The surface that this binder covers is a shallow patch where a helix, a strand and nearby loops of the target meet, with greasy side chains in the middle and charged ones around them. The target is an LD-carboxypeptidase from Clostridium, or possibly one domain of it; enzymes of this family trim peptides in the bacterial cell wall. The binder is a nanobody, a single antibody domain that makes contact mainly through three loops, CDR1, CDR2 and CDR3. Both the structures and the binding verdicts below were computed, not measured in a laboratory.

Target sequence: MELLKHGDSVGIVACSNGLDKKSNIIMKELEETLSILGFQTIFSNNLYRTKSIFNGSNKEKAEILMDFFNNPDIKAIFDVSGGDLANGILDYLDFEIIKKNPKLFFGYSDLTVILNAIYAKTGMKTCLYQIRNIVDENKDIQINNFKNTFINMKTNKEYNEITTVENKNLS

Starting nanobody sequence: EVQLQASGGGLVQAGGSLRLSCAASRSSEEIEIMGWYRQAPGKQRELVASISLDGSAAYPDSVKGRFAISRDNAENTVYLQMNSLKPEDTAVYYCNTYTSRNRIFWGQGTQVTVSS

Backbone model:
């Protein structure tokens, strides 16, 4: 699985609860911050809740995630949601699509159920990480951690090569 | 701190060309990524081009094939060659830097106006 490179496109999804519409301001800041780091952002069309905490059906959310895995231009997928709904999409995931299209997949909290299911069924390693951290409190530290872990930059390549996320957790 | 000085904006007819430049002050921080952004009235600031230290460049579809970013690492200067300009390219253009200490610095902007 390759590290991110300058110019790569990254996908943003919400597989658990839909985001509050006020989070649009945060998503714009996230998009700009990712662009400054060298990445282009592709947002799913169902990030925001439309009724209660929901941002579409479980089947619809799974289909969007599968479309992102099938898109060869998307080099990493970041889930930005949290809450209670993530387990509902499991029955609609096509793990053969994921197995054939391995890429960096990030989620946090409630997304753990999806991260674990992907690892168990495909062997693809996943990352417990909330990308919104790079636009939140202590963002300088969070950007540095993200850069050193997941970005293939020339200045970091010779001294900070990262082989797997599992190896970073063994210290 | 990095200070940025941009130049090269102005008024140009549709189909024309402009070249923007932006010089970054000397700093103890290495400048890893330099970029150009633009903001038209009433719109969100958007990426136009960015370039890493090794010369790798990124462009949104709206300018790909028409604009070219380059950098002179010895002079800490980034350039934007803008060709085949359209009225919708009219905006204030900002350069920025991202440094080895994870800091982001912005220039003051330069107006580009493309007349039909």

Residues are numbered by simple position along each chain, not by an antibody numbering scheme. In the starting model, CDR3 lay over the target's I36, L37 and I143, with Y98 packed on all three and on K147, and I104 packed on I36. N102 hydrogen-bonded to the target's N144 and K147. In CDR1, the binder's E32 formed a salt bridge with K147, while I33 packed on H6 and L37. CDR2 rested on H6 through S50, S52 and S56. The framework helped too: Y37 hydrogen-bonded to S35 and to the backbone of I36, and R45 paired with the target's own E32.

The first design combined two substitutions, Y59N in CDR2 and I104F in CDR3. Y59 had only grazed the target's Q40, whereas I104 had packed on I36. The consequence reported for Y59N with I104F was that predicted binding worsened, and by a large margin, so the starting design remained the current lead. N59 still only grazed Q40. F104 spread over T33, I36, L37 and I143, but N102 lost its hydrogen bond to K147. The larger aromatic ring may have fitted at a cost to its neighbors, though the pair cannot be separated.

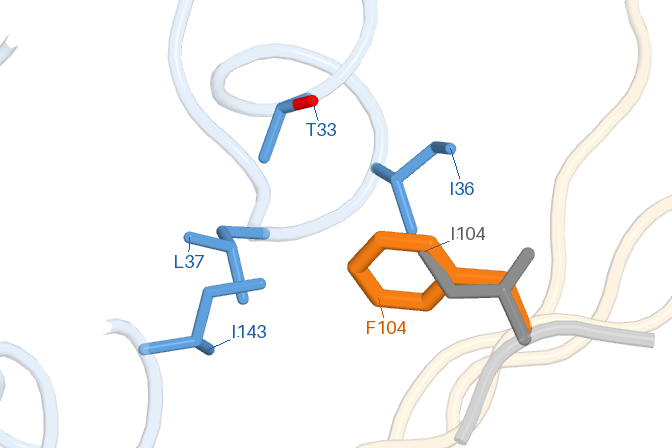
I104F beside the target's T33, I36, L37 and I143 (blue), with the old side chain in gray and the new one in orange. Dashes in these pictures mark polar contacts in a single prediction; the description keeps to bonds found in a majority of the models.

The second design carried I33Q in CDR1 and T99P in CDR3. I33 had packed on the target's H6 and L37, and T99 had brushed K147. The model estimated that I33Q and T99P together greatly diminished binding, and the current lead stayed in place. The variant had no reliably modelled placement on the target, so its new contacts cannot be read. A plausible factor is that glutamine is polar and a poor replacement for isoleucine against greasy L37, but T99P may have contributed.

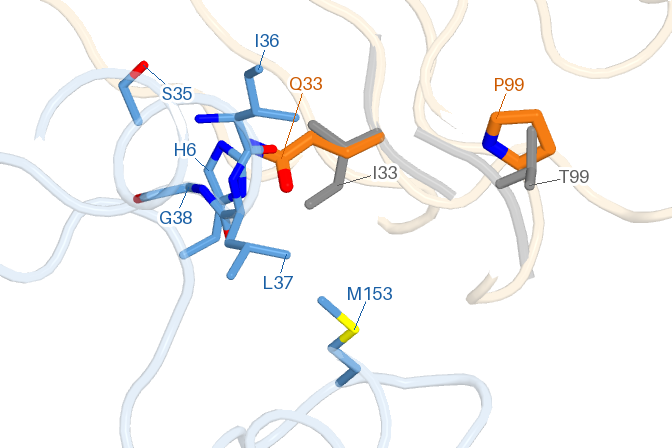
I33Q and T99P laid onto the earlier design's pose, near the target's H6, S35, I36, L37, G38 and M153.

The third design changed two CDR3 residues, Y98L and R101K. Y98 had packed on I36, L37, I143 and K147 of the target; R101 had no steady contact. Applied to this binder, the pair was predicted to be beneficial for binding the target, and the design became the current lead. L98 kept only I36 and L37, the greasy part of the old footprint. N102 now packed on K147 but no longer on I143, and S50 lost its backbone hydrogen bond to H6. Leucine is smaller and wholly greasy, which probably suits I36 and L37, although R101K was not tested separately.

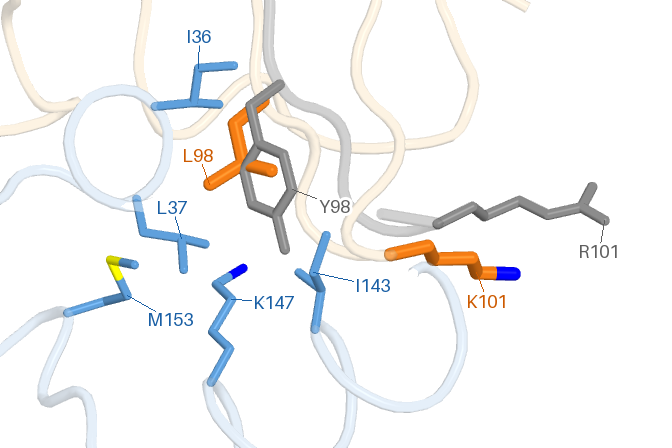
Y98L and R101K near the target's I36, L37, I143, K147 and M153.

From that lead, the fourth design made S52N in CDR2 and N96E in CDR3. S52 had packed on the target's H6, and N96 had just reached I36. With S52N and N96E on board, the binder was predicted to hold the target much more loosely, and the lead did not change. Here too the model offered no trustworthy placement. A negative charge at 96, close to greasy I36, may have been unfavorable, but this design alone cannot assign the blame.

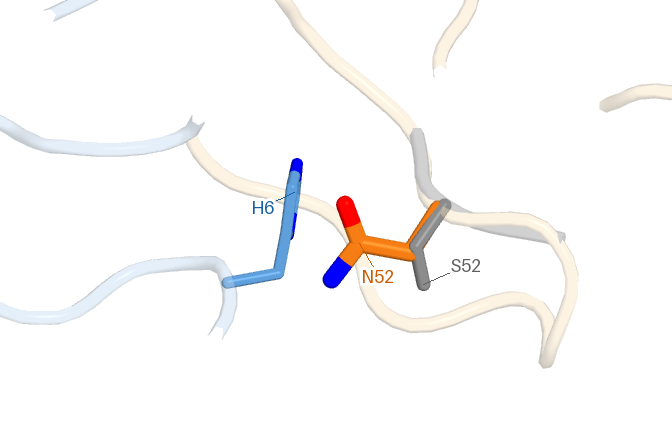
S52N laid onto the earlier design's pose, beside the target's H6.

The fifth design had one substitution, L53I in CDR2, where L53 had made no steady contact with the target. With L53I in place, the interaction was predicted to be essentially undisturbed, and the current lead was kept. I53 made no steady contact either. The two side chains are similar in size and greasiness, and neither takes a direct part in the interface, which probably explains the result.

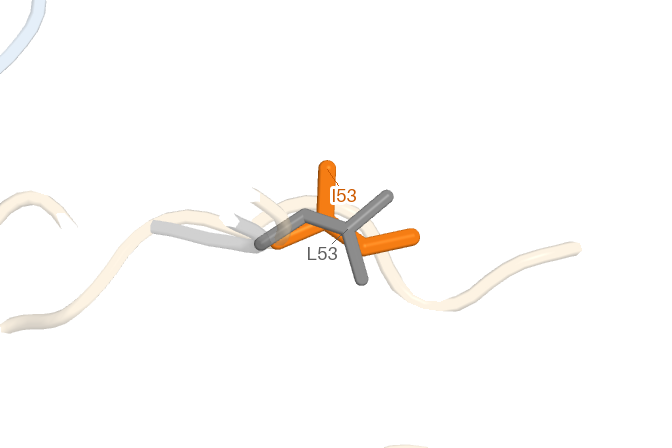
L53I, with no target residue close enough to be drawn.

The sixth design returned to CDR3 with I104E alone. I104 still packed on the target's I36 in the current lead. The computed flag on I104E was a possible affinity loss, and a large one; the lead stood. E104 did no more than graze I36, even though S56 gained packing on H6 and N102 regained I143. The likely reason is that a charged side chain makes a poor partner for isoleucine.

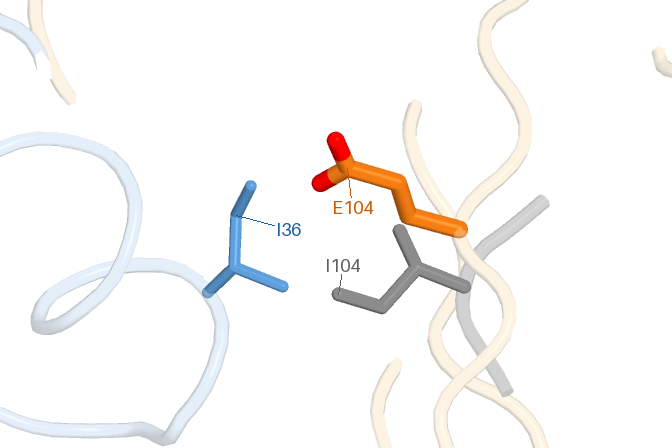
I104E beside the target's I36.

The seventh design paired E32D in CDR1 with L98E in CDR3. The binder's E32 had held its salt bridge to K147, and L98 had packed on I36 and L37. The consequence reported for E32D with L98E was much worse predicted binding, so neither was carried forward. No dependable placement was found for this variant. Aspartate keeps the charge of glutamate on a shorter side chain, while L98E swaps a greasy group for a charged one; the second change looks the harsher, but that is an inference from chemistry.

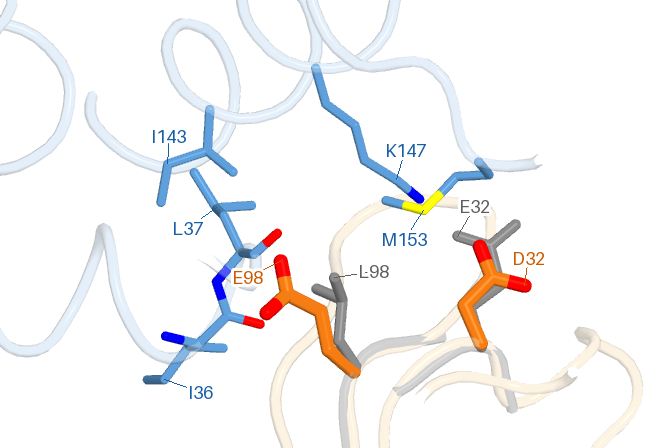
L98E and E32D laid onto the earlier design's pose, near the target's I36, L37, I143, K147 and M153.

The eighth design tested position 98 by itself, with L98N. The residue being replaced was again the leucine packed on the target's I36 and L37. The model estimated that L98N strongly diminished binding, and the lead was unchanged. The variant could not be placed with confidence. With no second substitution to share the blame, the loss points to position 98 itself: asparagine is polar and likely a poor match for two greasy neighbors.

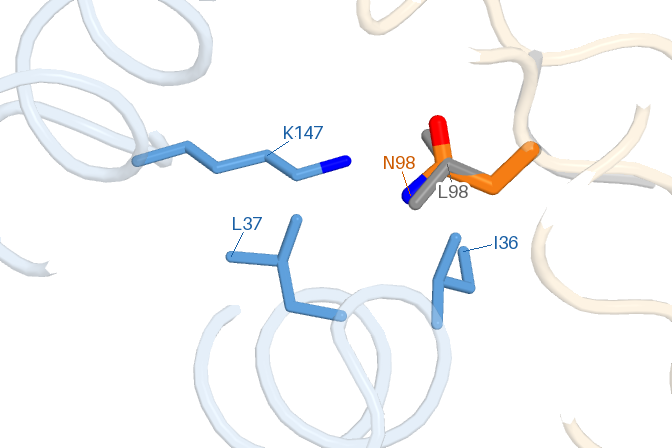
L98N near the target's I36, L37 and K147.

The ninth design joined E32Q in CDR1 to N96I in CDR3. The binder's E32 had its salt bridge with K147, and N96 only touched the edge of I36. Applied to this binder, the pair was predicted to be highly detrimental to binding the target, and the current lead remained. Q32 replaced the salt bridge with a hydrogen bond to K147, and I96 did pack on I36. N102 picked up I143 and a hydrogen bond to the backbone of D140. Y37 packed on I36 but lost its hydrogen bonds to S35 and the backbone of I36, and S56 lost its backbone hydrogen bond to H6. Losing the negative charge opposite K147 may have mattered, but the two substitutions came together.

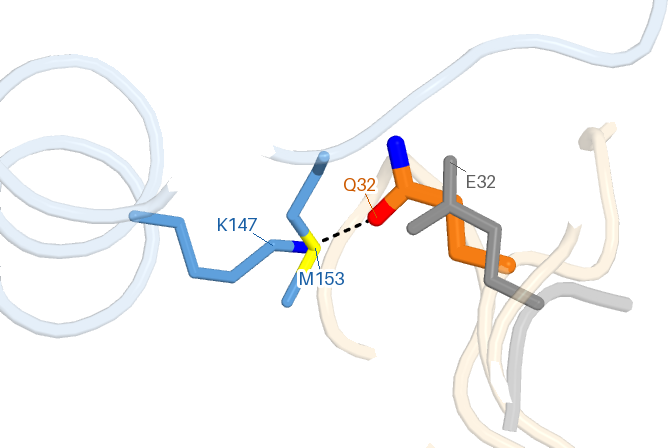
E32Q near the target's K147 and M153.

The tenth design placed N96F and N102Q in CDR3. N96 had scarcely met I36, while N102 had packed on and hydrogen-bonded to N144 and K147. Carrying N96F and N102Q, the binder was predicted to bind the target far more loosely, and the lead stayed as it was. F96 packed on I36, and Q102 kept both hydrogen bonds while also reaching D140 and I143. Y59 gained a backbone hydrogen bond to Q40. Yet Y37 again lost its hydrogen bonds to S35 and the backbone of I36, and S56 swapped its backbone hydrogen bond to H6 for packing. A large side chain at 96 may have disturbed its surroundings; the added contacts clearly did not make up the difference.

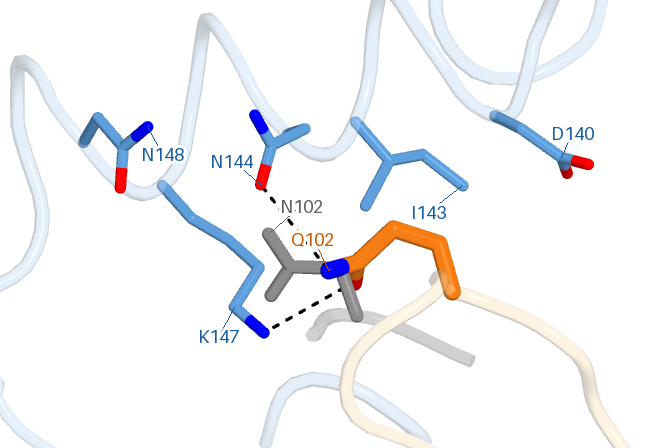
N102Q near the target's D140, I143, N144, K147 and N148.

The eleventh design made only S52F, in CDR2. S52 had packed on the target's H6. Due to S52F, the interaction was predicted to be badly undermined, and the lead did not change. F52 still packed on H6, but I33 no longer did. The much bulkier phenylalanine probably crowded the space that a small serine had shared with I33.

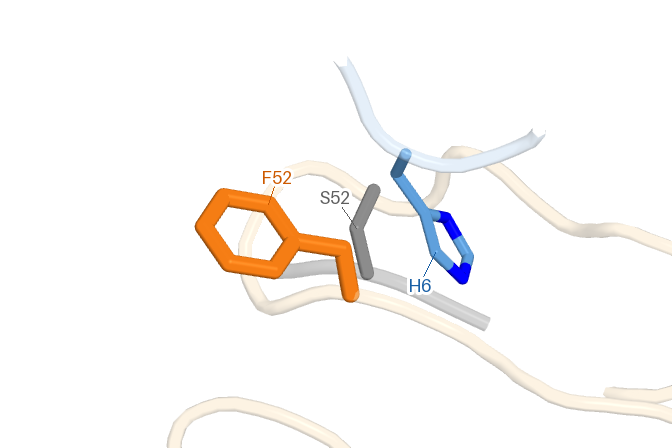
S52F beside the target's H6.

The twelfth design combined E32Y in CDR1 with S52L in CDR2. The binder's E32 had its salt bridge to K147, and S52 its packing on H6. The computed flag on E32Y with S52L was a possible affinity loss, again large, and the current lead was retained. Y32 had no steady contact, while L52 stayed on H6. I33 lost H6, L98 lost L37 and S56 lost its backbone hydrogen bond to H6; Y37 gained one to the backbone of S35. Removing the charge that faced K147 is a likely cost, though S52L may have added its own.

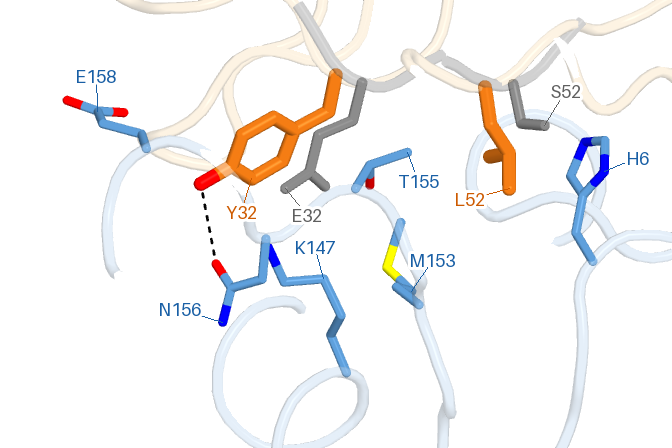
E32Y and S52L near the target's H6, K147, M153, T155, N156 and E158.

The thirteenth design changed two neighbors in CDR2, A57T and A58L. A57 had barely reached H6, and A58 had lightly touched H6, G7 and Q40. The consequence reported for A57T with A58L was improved predicted binding, and both were carried into a new current lead. T57 still only skimmed H6, but L58 packed on F39 and Q40. S56 gained packing and a hydrogen bond to H6, while L98 lost its packing on I36. The larger, greasy leucine probably covered more of the target than alanine could, with any share due to A57T unknown.

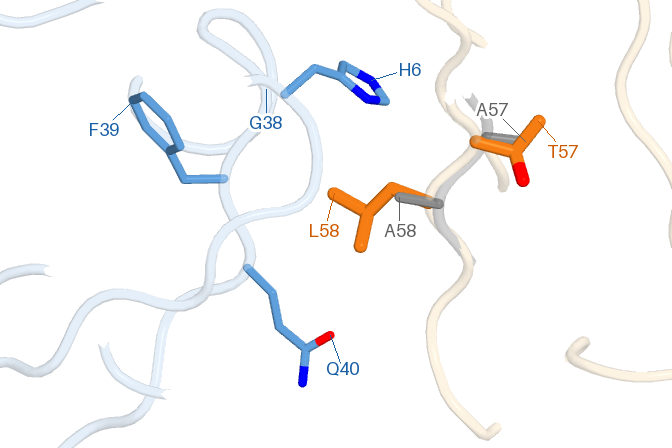
A58L and A57T, with the old binder laid onto the new pose, near the target's H6, G38, F39 and Q40.

The fourteenth design made S28G in CDR1, where S28 had no steady contact with the target. The model estimated that S28G did not noticeably change binding, and the lead was kept. G28 had no steady contact either, which is consistent with a position that sits outside the working interface.

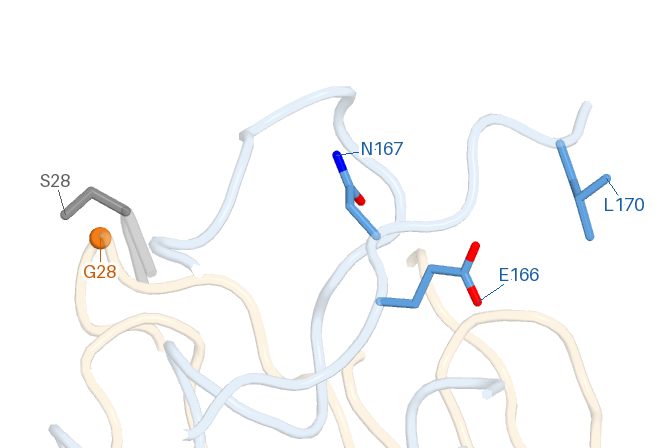
S28G near the target's E166, N167 and L170.

The fifteenth design made N102G in CDR3, replacing the residue that packed on and hydrogen-bonded to N144 and K147. Applied to this binder, N102G was predicted to be beneficial for binding the target, and it was carried forward as the current lead. G102, which has no side chain to offer, only skimmed D140, I143, N144 and K147. S100 gained a backbone hydrogen bond to K147 and Y37 gained packing on I36, while L58 lost F39. Glycine's small size may have let the loop settle differently, but the contacts do not fully explain the gain.

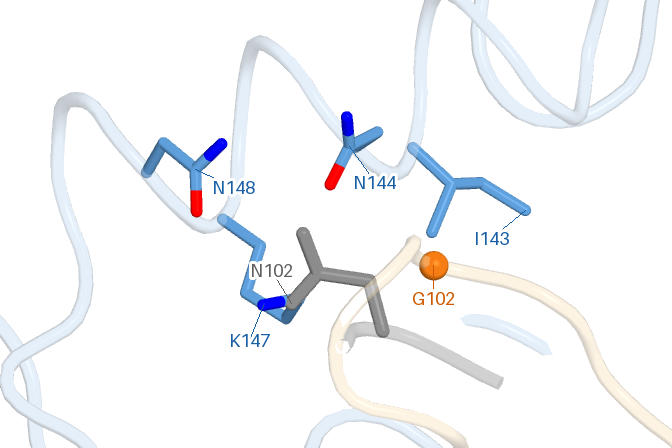
N102G near the target's I143, N144, K147 and N148.

The sixteenth design changed T99D and K101V in CDR3. T99 had lightly touched K147, and K101 had done the same to D140 and N144. Carrying T99D and K101V, the binder was predicted to hold the target just like the current lead, which was therefore retained. D99 and V101 made the same light contacts as before. Both positions probably lie too far out at the edge for their side chains to matter much.

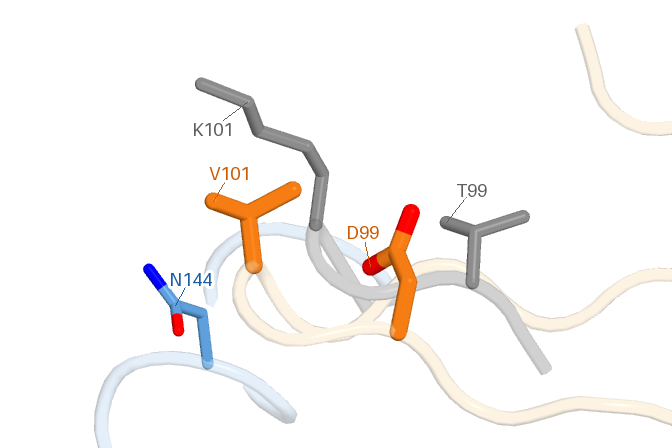
K101V and T99D near the target's N144.

The seventeenth design made S52N in CDR2, this time without N96E. S52 had packed on H6. With S52N in place, the interaction was predicted to be undisturbed overall, and the current lead stayed. N52 kept H6 and added a hydrogen bond to the backbone of M153, while S56 lost its packing on H6. That gain and loss may roughly have cancelled out.

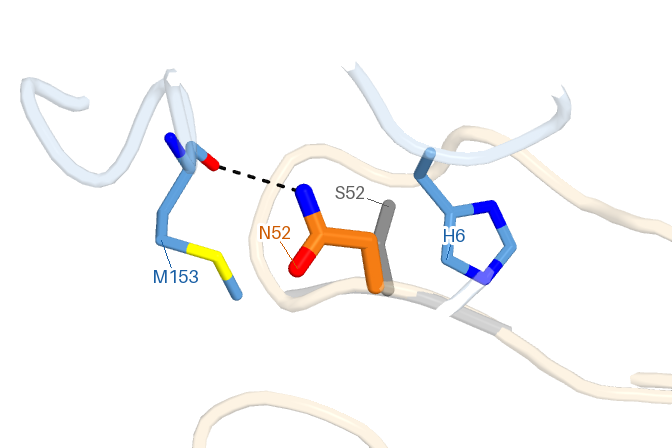
S52N near the target's H6 and M153.

The overall best was thus the fifteenth design, which carried Y98L, R101K, A57T, A58L and N102G. It was predicted to bind far better than the starting design.

Best nanobody sequence: EVQLQASGGGLVQAGGSLRLSCAASRSSEEIEIMGWYRQAPGKQRELVASISLDGSTLYPDSVKGRFAISRDNAENTVYLQMNSLKPEDTAVYYCNTLTSKGRIFWGQGTQVTVSS

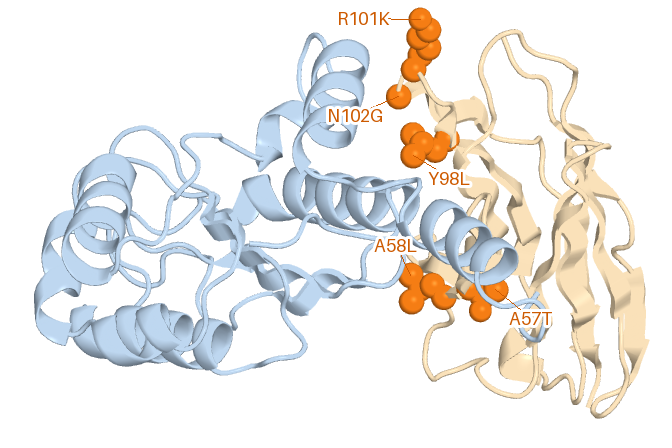
The whole complex, with the target in pale blue, the binder in pale orange and the side chains that differ from the start shown as orange spheres.

Taken together, the predictions favor a binder that meets the greasy center of this target with greasy side chains of moderate size. Position 98 is the clearest case: leucine sat on I36 and L37, and asparagine alone was costly. Position 104 favors isoleucine against I36; glutamate alone was costly, and phenylalanine fared badly too, though alongside Y59N. I33 belongs to the same greasy contact, but its only replacement was tested with T99P.

Around that center, the predictions favor a negative charge at binder position 32, facing K147. Aspartate, glutamine and tyrosine all accompanied large losses there, but always with a second substitution, so the case for glutamate is strong rather than proven. Beside H6, position 52 favors a small side chain: serine served well, asparagine alone was tolerated in the later lead, and phenylalanine alone was not. Leucine at 58 adds useful cover near G7 and Q40, and glycine suits 102 despite giving up hydrogen bonds.

What to avoid is charge or polarity against I36 and L37, and bulk crowded against H6. Replacements at 96 call for caution, since glutamate, isoleucine and phenylalanine all came with large losses, although none was tested alone. Positions 28 and 53 appear free to vary, at least for the mild changes tried. More contacts did not reliably mean better predicted binding: what counted was whether each side chain suited its neighbors without disturbing the rest.